User: The target is a Crp-like helix-turn-helix domain protein from Hyphomicrobiales, and the binder is a nanobody. Every structure and every binding outcome we discuss here is computed, not measured.
Target sequence: MHIHERLARWLLMSHDRVDGDEIILTHDFIALMLGVRRPSITTGLHLLEGKKLVRSERGRITIRDRRGLEDFAGEAYGKPEEEYSQLFGPQN
Starting nanobody, numbered straight along the chain: EVQLVESGGGLVQPGGSLRLSCAASGFTSSIKLAAWFRQAPGKEREFVAESWRGGPPRYGASVVGRFTMSRDDSKNTVYLQMNSLRAEDTAVYYCAALVLRGGYAVADYWGQGTLVTVSS

Computed backbone of the complex, before any changes:
């Protein structure tokens, strides 16, 4: 499972166990839980934000589109690097 | 205030076993997620184990098969049973928790750590 799919799935598991749509977490904590460096989480959250699935503020993540996040977790497992290059890669 | 206190660290021989405890005190709601991390000298903090309430534990690749995480929700305590210990397991072990506070999930609680030394 690729890192952005793992992030989406982890956020869904968190959402299942809390009241409401807000999760108070640092990027450092999520990075530790997923075994990656913090910039990978920041980039992943920006990707999800760009798809209007979450809103990511300092220390606060809001689930905006639960169904879309579920679909992303299933869709992204095959090609996260390619998707990143298309969305966030260098622009000439 | 929620406090997490790790205990059970110490010196142990390779191949030995040790059980760590993480006691949560101060309030109030149940722990929604408990986790263990470790930090060896000169290295970055490493994920060891997690347990969501109502779900099975998940382990880091370096400890799967040797470490077992469990919970006692009646005591608000989380355990890490470490078997077949190796020199590479030498580290300060930290627990962390996600709890509800004011209706929000907060995963900002860390213990001070307990030292595990695996040496002959």
């Amino acid at each position: 499972m690729h890192i952005h799919e793992r992030l989406a799935r982890w956020l869904l598991m968190s959402h299942d166990r809390v009241d409401g749509d807000e999760i108070i977490l640092t990027h450092d904590f999520i990075a530790l839980m997923l075994g990656v460096r913090r910039p990978s989480i920041t980039t992943g959250l920006h990707l999800l934000e760009g798809k209007k699935l979450v809103r990511s503020e300092r220390g606060r993540i809001t689930i905006r589109d639960r169904r879309g996040l579920e679909d992303f977790a299933g869709e992204a497992y095959g090609k996260p690097e390619e998707e990143y290059s298309q969305l966030f890669g260098p622009q000439n | 205030e929620v406090q997490l206190v790790e205990s059970g660290g110490g010196l142990v021989q390779p191949g030995g076993s040790l059980r760590l405890s993480c006691a949560a005190s101060g309030f109030t709601s149940s722990i929604k997620l408990a986790a263990w991390f470790r930090q060896a000298p000169g290295k970055e903090r490493e994920f060891v184990a997690e347990s969501w309430r109502g779900g099975p534990p998940r382990y880091g690749a370096s400890v799967v098969g040797r470490f077992t995480m469990s919970r006692d929700d009646s005591k608000n305590t989380v355990y890490l049973q470490m078997n077949s210990l190796r020199a590479e397991d030498t580290a300060v072990y930290y627990c962390a928790a996600l709890v509800l506070r004011g209706g929000y999930a907060v995963a900002d609680y860390w213990g001070q750590g307990t030292l595990v030394t695996v040496s002959s």
Take Y104T + A105S first. How does this variant stack up against the parent on binding?

Advisor: Behind it, by prediction. Both residues sit in CDR3. In the parent, Tyr104 lies against the target's Glu22 and Ile24, while Ala105 touches Val18 and Ile23 and pairs backbone to backbone with Ile24. For the variant, the model finds no placement reliable enough to say what Thr104 and Ser105 touch. Threonine offers much less surface than tyrosine, which may contribute, but the two substitutions aren't separated. The parent stays as it is.

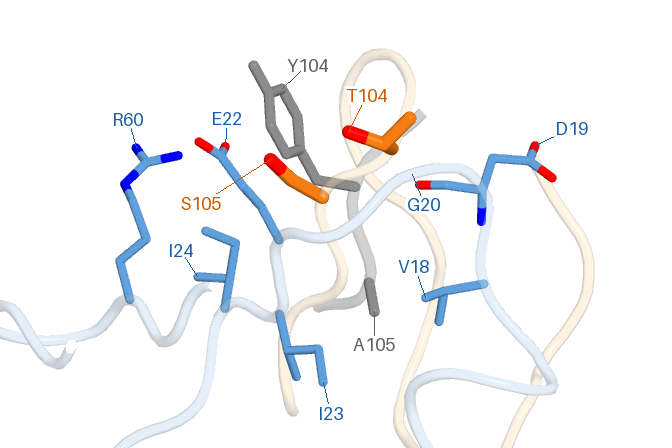
Y104T + A105S laid onto the parent's pose, with the old side chains in gray, the new ones in orange and target residues including Val18, Glu22, Ile23 and Ile24 in blue. Throughout, dashed lines are the polar contacts of just the one model drawn; the description keeps to bonds found in a majority of the models.

User: Say what R58I does to the interaction with the target.

Advisor: Nothing notable; the interaction is predicted to hold. Arg58, in CDR2, uses its side chain to hydrogen-bond to the backbone of the target's Met33. Isoleucine can't make that bond, and Ile58 has only a slight contact with the target's Arg9. The lost hydrogen bond therefore seems to be worth little in this setting. The substitution isn't carried forward.

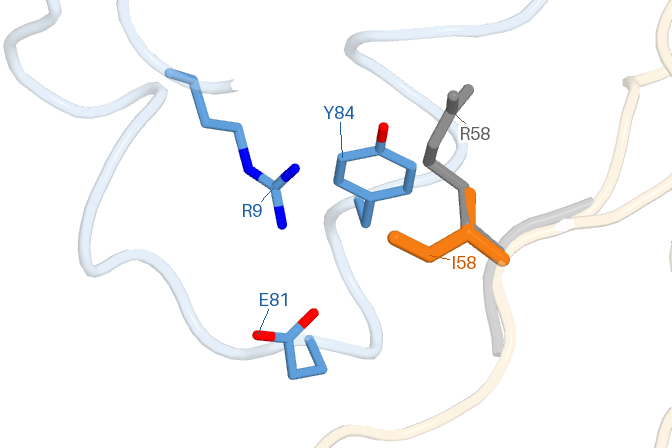
R58I with the old binder laid onto the new pose, showing the target's Arg9, Glu81 and Tyr84.

User: How is binding affected by R53S?

Advisor: Positively, according to the prediction. Position 53 is also in CDR2, where the backbone of Arg53 hydrogen-bonds to the target's Arg17. Ser53 keeps that bond and adds a second hydrogen bond to the same residue. The swap also removes a positive charge facing another positive charge, which probably helps. As the only substitution here, R53S gets the credit, and Ser53 joins the parent.

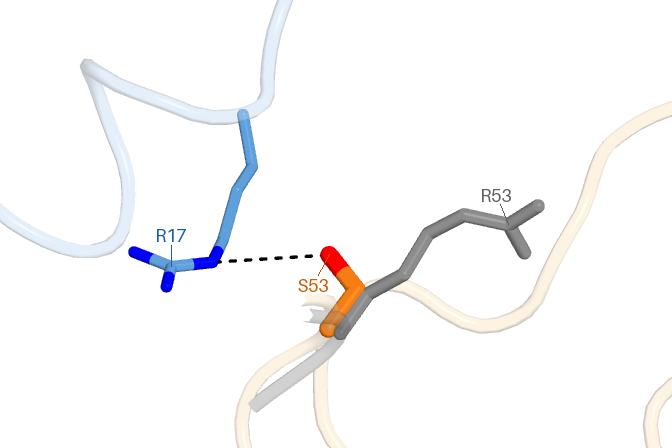
R53S with the old binder laid onto the new pose, beside the target's Arg17.

User: With Ser53 in place, how does the K32E variant compare with the parent?

Advisor: It's predicted to fall behind. Lys32, in CDR1, rests against the target's Arg17, and Glu32 stays there with the opposite charge. Elsewhere, the binder's Gly103 gains a backbone pairing with Asp19, but Ala105 loses Val18 and Ile23, and Val106 loses Ile24. On charge alone, glutamate should suit Arg17 better than lysine does, so that attraction evidently isn't enough. The contacts don't settle why. Lys32 stays.

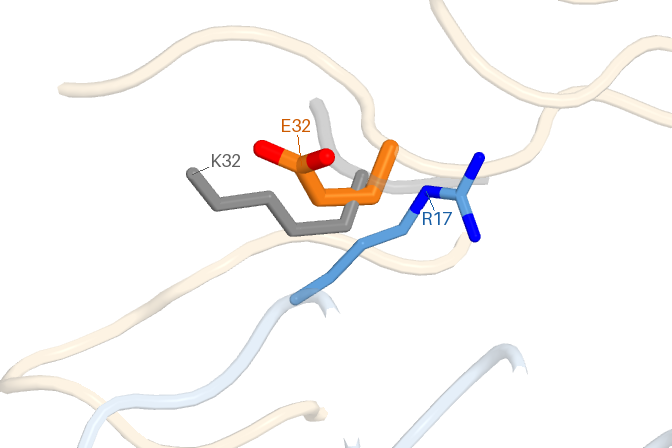
K32E beside the target's Arg17.

User: Say what Y104F does to the interaction.

Advisor: Very little; the modelled binding is about level with the parent's. Tyr104 touches the target's Glu22 and Ile24, and Phe104 keeps only the Glu22 contact. The two side chains differ by a single hydroxyl group, so that group probably contributes little here. The parent keeps Tyr104.

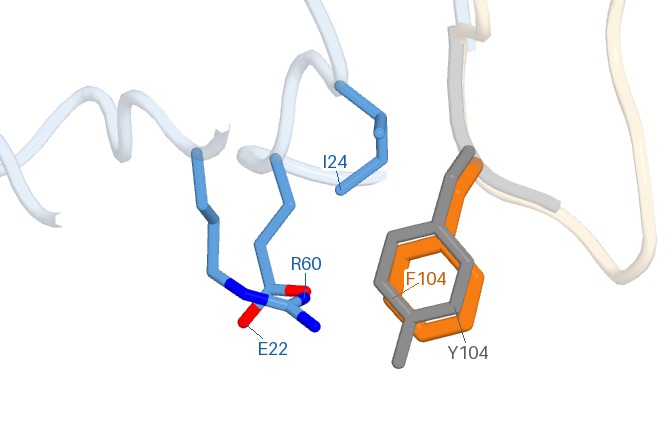
Y104F near the target's Glu22, Ile24 and Arg60.

User: And W52E, how is binding affected by that?

Advisor: Negatively, and the predicted drop is large. Trp52, in CDR2, spreads over the target's Trp10, Met13, Ser14 and Arg17, a broad patch made mostly of helix. With Glu52 the model gives no trustworthy placement, so there are no new contacts to read. The likely reason is that a smaller, charged side chain can't replace a wide aromatic one against Trp10 and Met13. Trp52 stays.

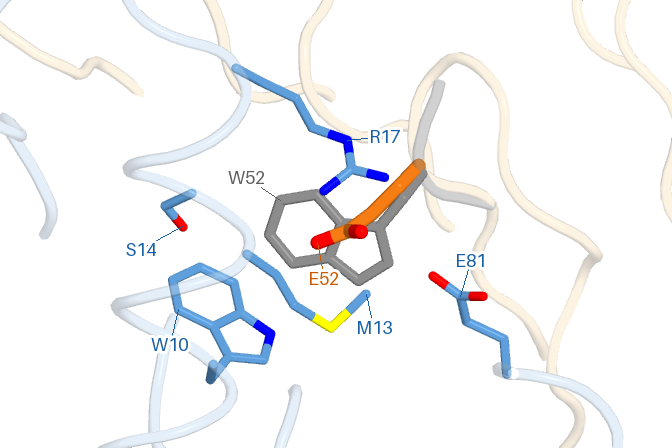
W52E laid onto the parent's pose, with the target's Trp10, Met13, Ser14, Arg17 and Glu81.

User: Now a pair, K32V + Y104S. Does this variant come out ahead of the parent or behind it?

Advisor: Ahead of it, in the prediction. Val32 still touches the target's Arg17, and Ser104 still reaches Glu22 and Ile24 despite being much smaller than tyrosine. Gly103 gains backbone pairings with Asp19 and Gly20, while Ala105 loses Val18 and Ile23. A small, uncharged residue may suit the spot beside Arg17 better than lysine, but the pair doesn't show which substitution matters. Val32 and Ser104 both enter the parent.

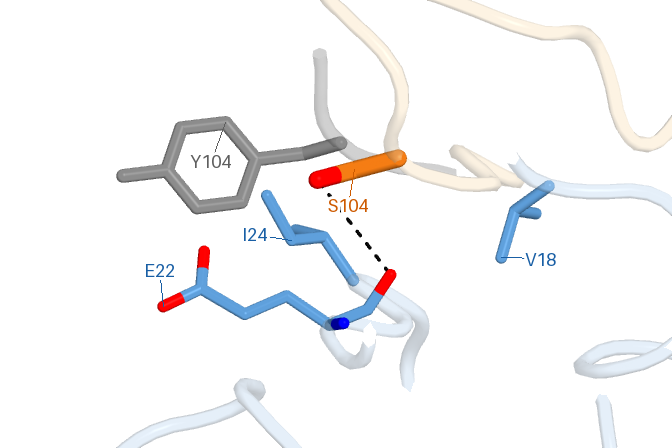
Y104S, from the K32V + Y104S variant, near the target's Val18, Glu22 and Ile24.

User: Say what R58K + A107L does to the interaction with the target.

Advisor: Nothing much; it's predicted to bind about as well as the parent. Arg58 now has only a slight contact with Met33, and Lys58 ends up near the target's Arg9, which carries the same charge. In CDR3, Leu107 keeps what Ala107 had: a backbone pairing with Ile24 and contact with Leu25 and Phe29. The binder's Phe37 also gains Phe29, and Leu98 gains Trp10 and Leu25. The like charges near Arg9 may offset those gains, but that's a guess. Neither substitution is kept.

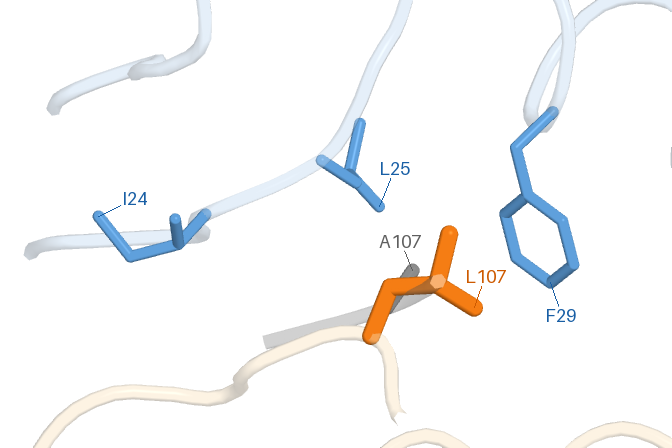
A107L, from the R58K + A107L variant, against the target's Ile24, Leu25 and Phe29.

User: How is binding affected by L98F + S104T?

Advisor: Negatively, by prediction. Leu98, in CDR3, has slight contacts with the target's Trp10, Ser14 and Leu25. Phe98 settles more firmly on Ile23, Leu25 and Phe29. Thr104, however, gives up Glu22 and Ile24 for a light touch on Asp19, and Gly103 loses its pairing with Gly20. Those losses may outweigh what the larger ring gains, though the two substitutions can't be told apart. Leu98 and Ser104 remain.

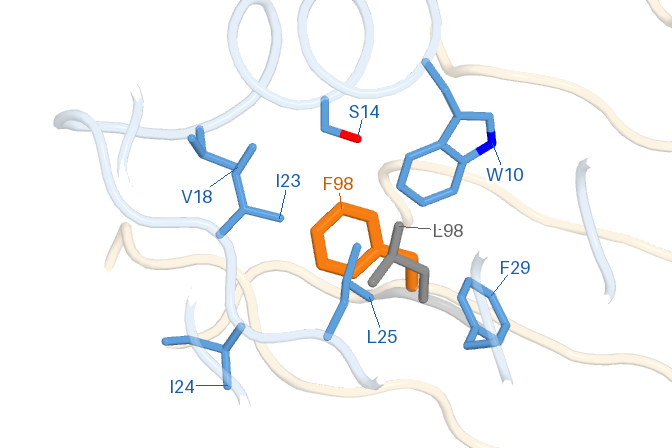
L98F, from the L98F + S104T variant, among target residues including Trp10, Ile23, Leu25 and Phe29.

User: How does V32W measure up to the parent?

Advisor: Far behind it, in the computed ranking. Val32 touches only Arg17, whereas Trp32 covers both Ser14 and Arg17, and Leu98 gains Leu25 and Phe29. Against that, Ser53 loses its hydrogen bond to Arg17, Gly103 loses its pairing with Gly20, and Ser104 loses Glu22. The bulk of tryptophan probably disturbs its neighbours, so more contact at one position doesn't mean a better interface. Val32 stays.

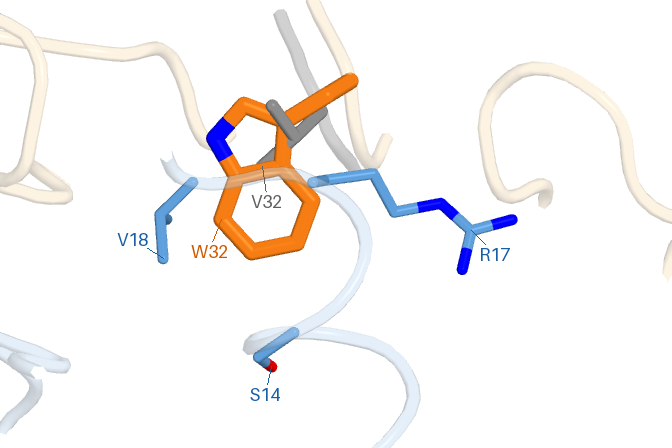
V32W beside the target's Ser14, Arg17 and Val18.

User: Say what A105S + A107I does to the interaction.

Advisor: It loosens it, according to the model. In the parent, Ala105 and Ala107 each pair backbone to backbone with the target's Ile24, and Ala107 also lies on Leu25 and Phe29. In the variant both pairings are gone, leaving Ser105 and Ile107 with only faint contacts. Gly103, Ser104 and Val106 lose contacts too, and Leu98 gains Leu25. Losing the pairing with the target's strand is the likely cost, but which substitution causes it is unclear. Both alanines stay.

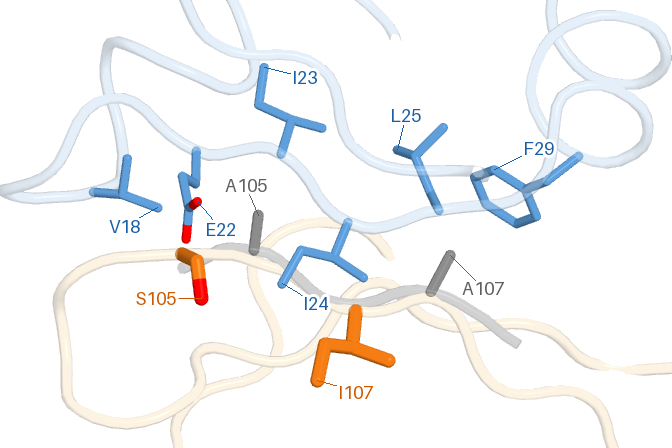
A105S + A107I along the target's Glu22, Ile23 and Ile24, with Val18, Leu25 and Phe29 nearby.

User: How is binding affected by V32E + P56L?

Advisor: Badly; the predicted loss is large. Glu32 still touches the target's Arg17, as Val32 does. In CDR2, Pro56 rests on Tyr84, while Leu56 moves to Glu82. A nonpolar leucine gains little from an acidic partner, but that hardly accounts for so big a drop, and the contacts show nothing more. Glutamate at 32 has now been in two weaker variants, once alone and once in this pair. Val32 and Pro56 are retained.

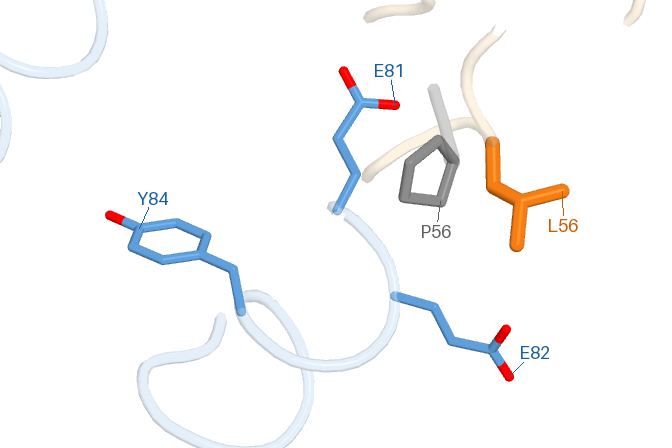
P56L, from the V32E + P56L variant, near the target's Glu81, Glu82 and Tyr84.

User: What about V106A? Is it ahead of the parent or behind?

Advisor: Ahead, by prediction. Val106, in CDR3, touches the target's Ile24 through its side chain. Ala106 instead pairs with Ile24 backbone to backbone. The whole pose shifts somewhat, and Leu98 gains Phe29. A smaller side chain may let the two backbones come together more easily. This is a single substitution, so the gain belongs to it, and Ala106 becomes part of the parent.

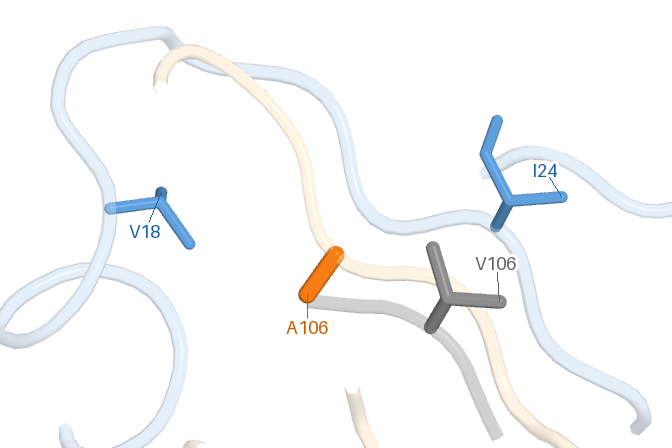
V106A beside the target's Val18 and Ile24.

User: Say what S104T + D108A does to the interaction from there.

Advisor: Nothing notable; it's predicted to hold. In the shifted pose, Ser104 pairs through its backbone with the target's Gly20, and Thr104 does the same. Asp108, at the end of CDR3, pairs with Ile24, touches Leu25 and Phe29, and makes two hydrogen bonds to Thr26. Ala108 loses both Thr26 bonds but keeps the rest, and Leu98 loses Phe29. The Thr26 bonds may therefore add little, unless Thr104 is compensating. The parent is unchanged.

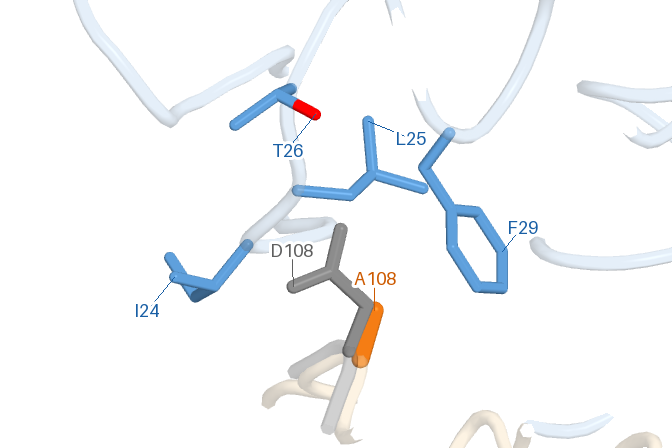
D108A, from the S104T + D108A variant, with the target's Ile24, Leu25, Thr26 and Phe29.

User: How is binding affected by R101W?

Advisor: Negatively, in the prediction. Arg101, in CDR3, makes only a slight contact with the target's Ile24, and Trp101 has no lasting contact at all. A large aromatic side chain with no partner on the target has little to offer, but so small a change in contacts doesn't really explain the result. Arg101 stays.

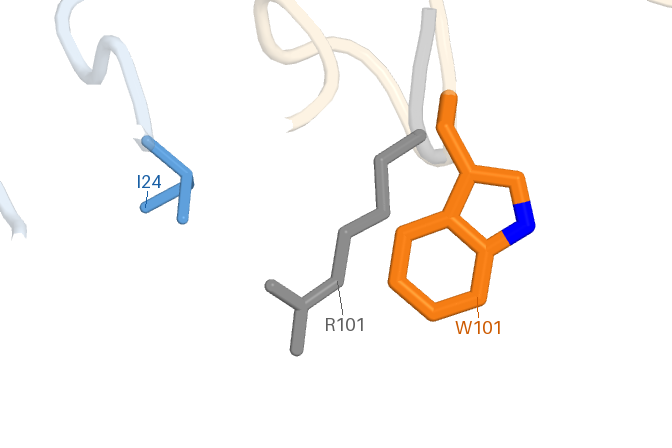
R101W near the target's Ile24.

User: How does L100N + G103V stack up against the parent?

Advisor: Roughly level, as modelled. Leu100, in CDR3, rests on the target's Val18, while the polar Asn100 only grazes Arg17 and Val18. Gly103 pairs with Asp19 through its backbone, but Val103 has no steady contact. Leu98 also loses Phe29. With so much lost and so little effect, these contacts are probably peripheral, although one substitution could be masking the other. Neither is kept.

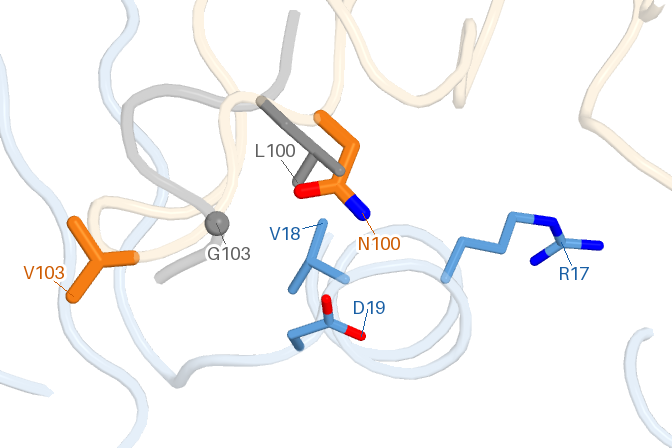
L100N + G103V near the target's Arg17, Val18 and Asp19.

User: Say what A105S + D108L does to the interaction.

Advisor: It tightens it, by prediction. Ser105 keeps Ala105's contact with the target's Glu22. Leu108 gives up Asp108's two hydrogen bonds to Thr26 but keeps the backbone pairing with Ile24 and the contact with Leu25 and Phe29. Phe37 gains Phe29, Pro56 gains Glu81, and Leu98 loses Phe29. A nonpolar leucine plausibly suits Leu25 and Phe29 better than a charged aspartate, but the two substitutions came together. Ser105 and Leu108 both join the parent.

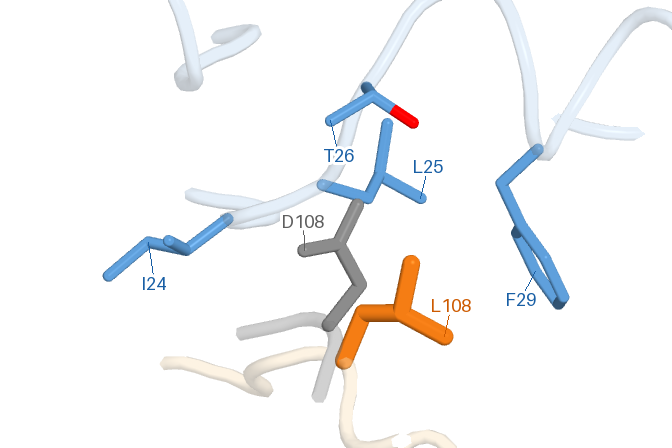
D108L, from the A105S + D108L variant, against the target's Ile24, Leu25, Thr26 and Phe29.

User: How is binding affected by L100S + G103S?

Advisor: It isn't, really, as far as the prediction shows. Leu100 touches the target's Val18, and Ser100 loses that contact. Position 103 has no steady contact in this parent, and serine doesn't add one. As with L100N + G103V, the contact with Val18 seems dispensable, with the same caution about paired substitutions. The parent stands.

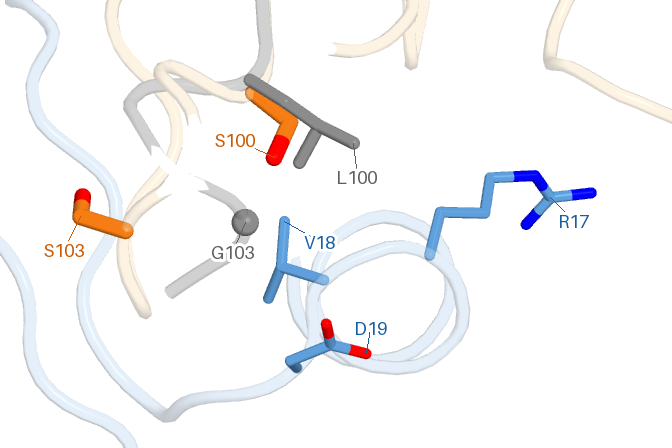
L100S + G103S near the target's Arg17, Val18 and Asp19.

User: Which design is the overall best, then, and what does it carry?

Advisor: The best is the parent formed by A105S + D108L. Relative to the start it carries K32V, R53S, Y104S, A105S, V106A and D108L, and it's predicted to bind far better than the starting nanobody.
Final nanobody: EVQLVESGGGLVQPGGSLRLSCAASGFTSSIVLAAWFRQAPGKEREFVAESWSGGPPRYGASVVGRFTMSRDDSKNTVYLQMNSLRAEDTAVYYCAALVLRGGSSAALYWGQGTLVTVSS

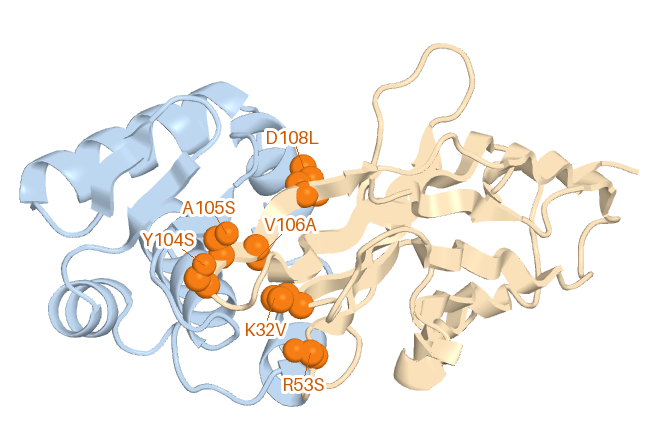
The whole final complex, with the target in pale blue, the binder in pale orange and the side chains that differ from the start as orange spheres.

User: So what does this target want from a binder?

Advisor: The predictions favor a nonpolar core with strand pairing along one side. Trp52 covers Trp10, Met13, Ser14 and Arg17 on the target, and this position needs a broad aromatic; glutamate there is predicted to be very costly. Leu33, Ala35, Phe37, Phe47 and Trp110 cover the greasy patch around Phe29, Leu32 and Met33. None of those five was varied, so their importance is inferred from contacts alone.

Beside the target's Arg17, position 53 favors a serine, which hydrogen-bonds where arginine brings a like charge. Position 32 seems to want something small and uncharged. Valine arrived together with Y104S, so its own share is unknown, but tryptophan alone is far worse, and glutamate is worse alone and far worse alongside P56L. An opposite charge isn't automatically a gain.

In CDR3, the backbone should stay paired with the target's strand at Glu22 and Ile24. Alanine at 106 favors this. A105S + A107I loses pairing and ranks worse, yet Ser105 sits in the best design and Leu107 is tolerated alongside R58K, so context matters at both positions. Position 108 appears to favor a nonpolar leucine over Leu25 and Phe29, with the doubt that it came with A105S.

Some positions are forgiving. Position 58 accepts isoleucine, and lysine alongside A107L, with little predicted change. Positions 100 and 103 tolerate the pairs tried. At 104, phenylalanine is level with tyrosine and serine belongs to a better pair, while threonine appears in two worse pairs and one level one, so its effect is unresolved. Tryptophan at 101 is best avoided, as is any bulky residue that gains a contact by disturbing its neighbours.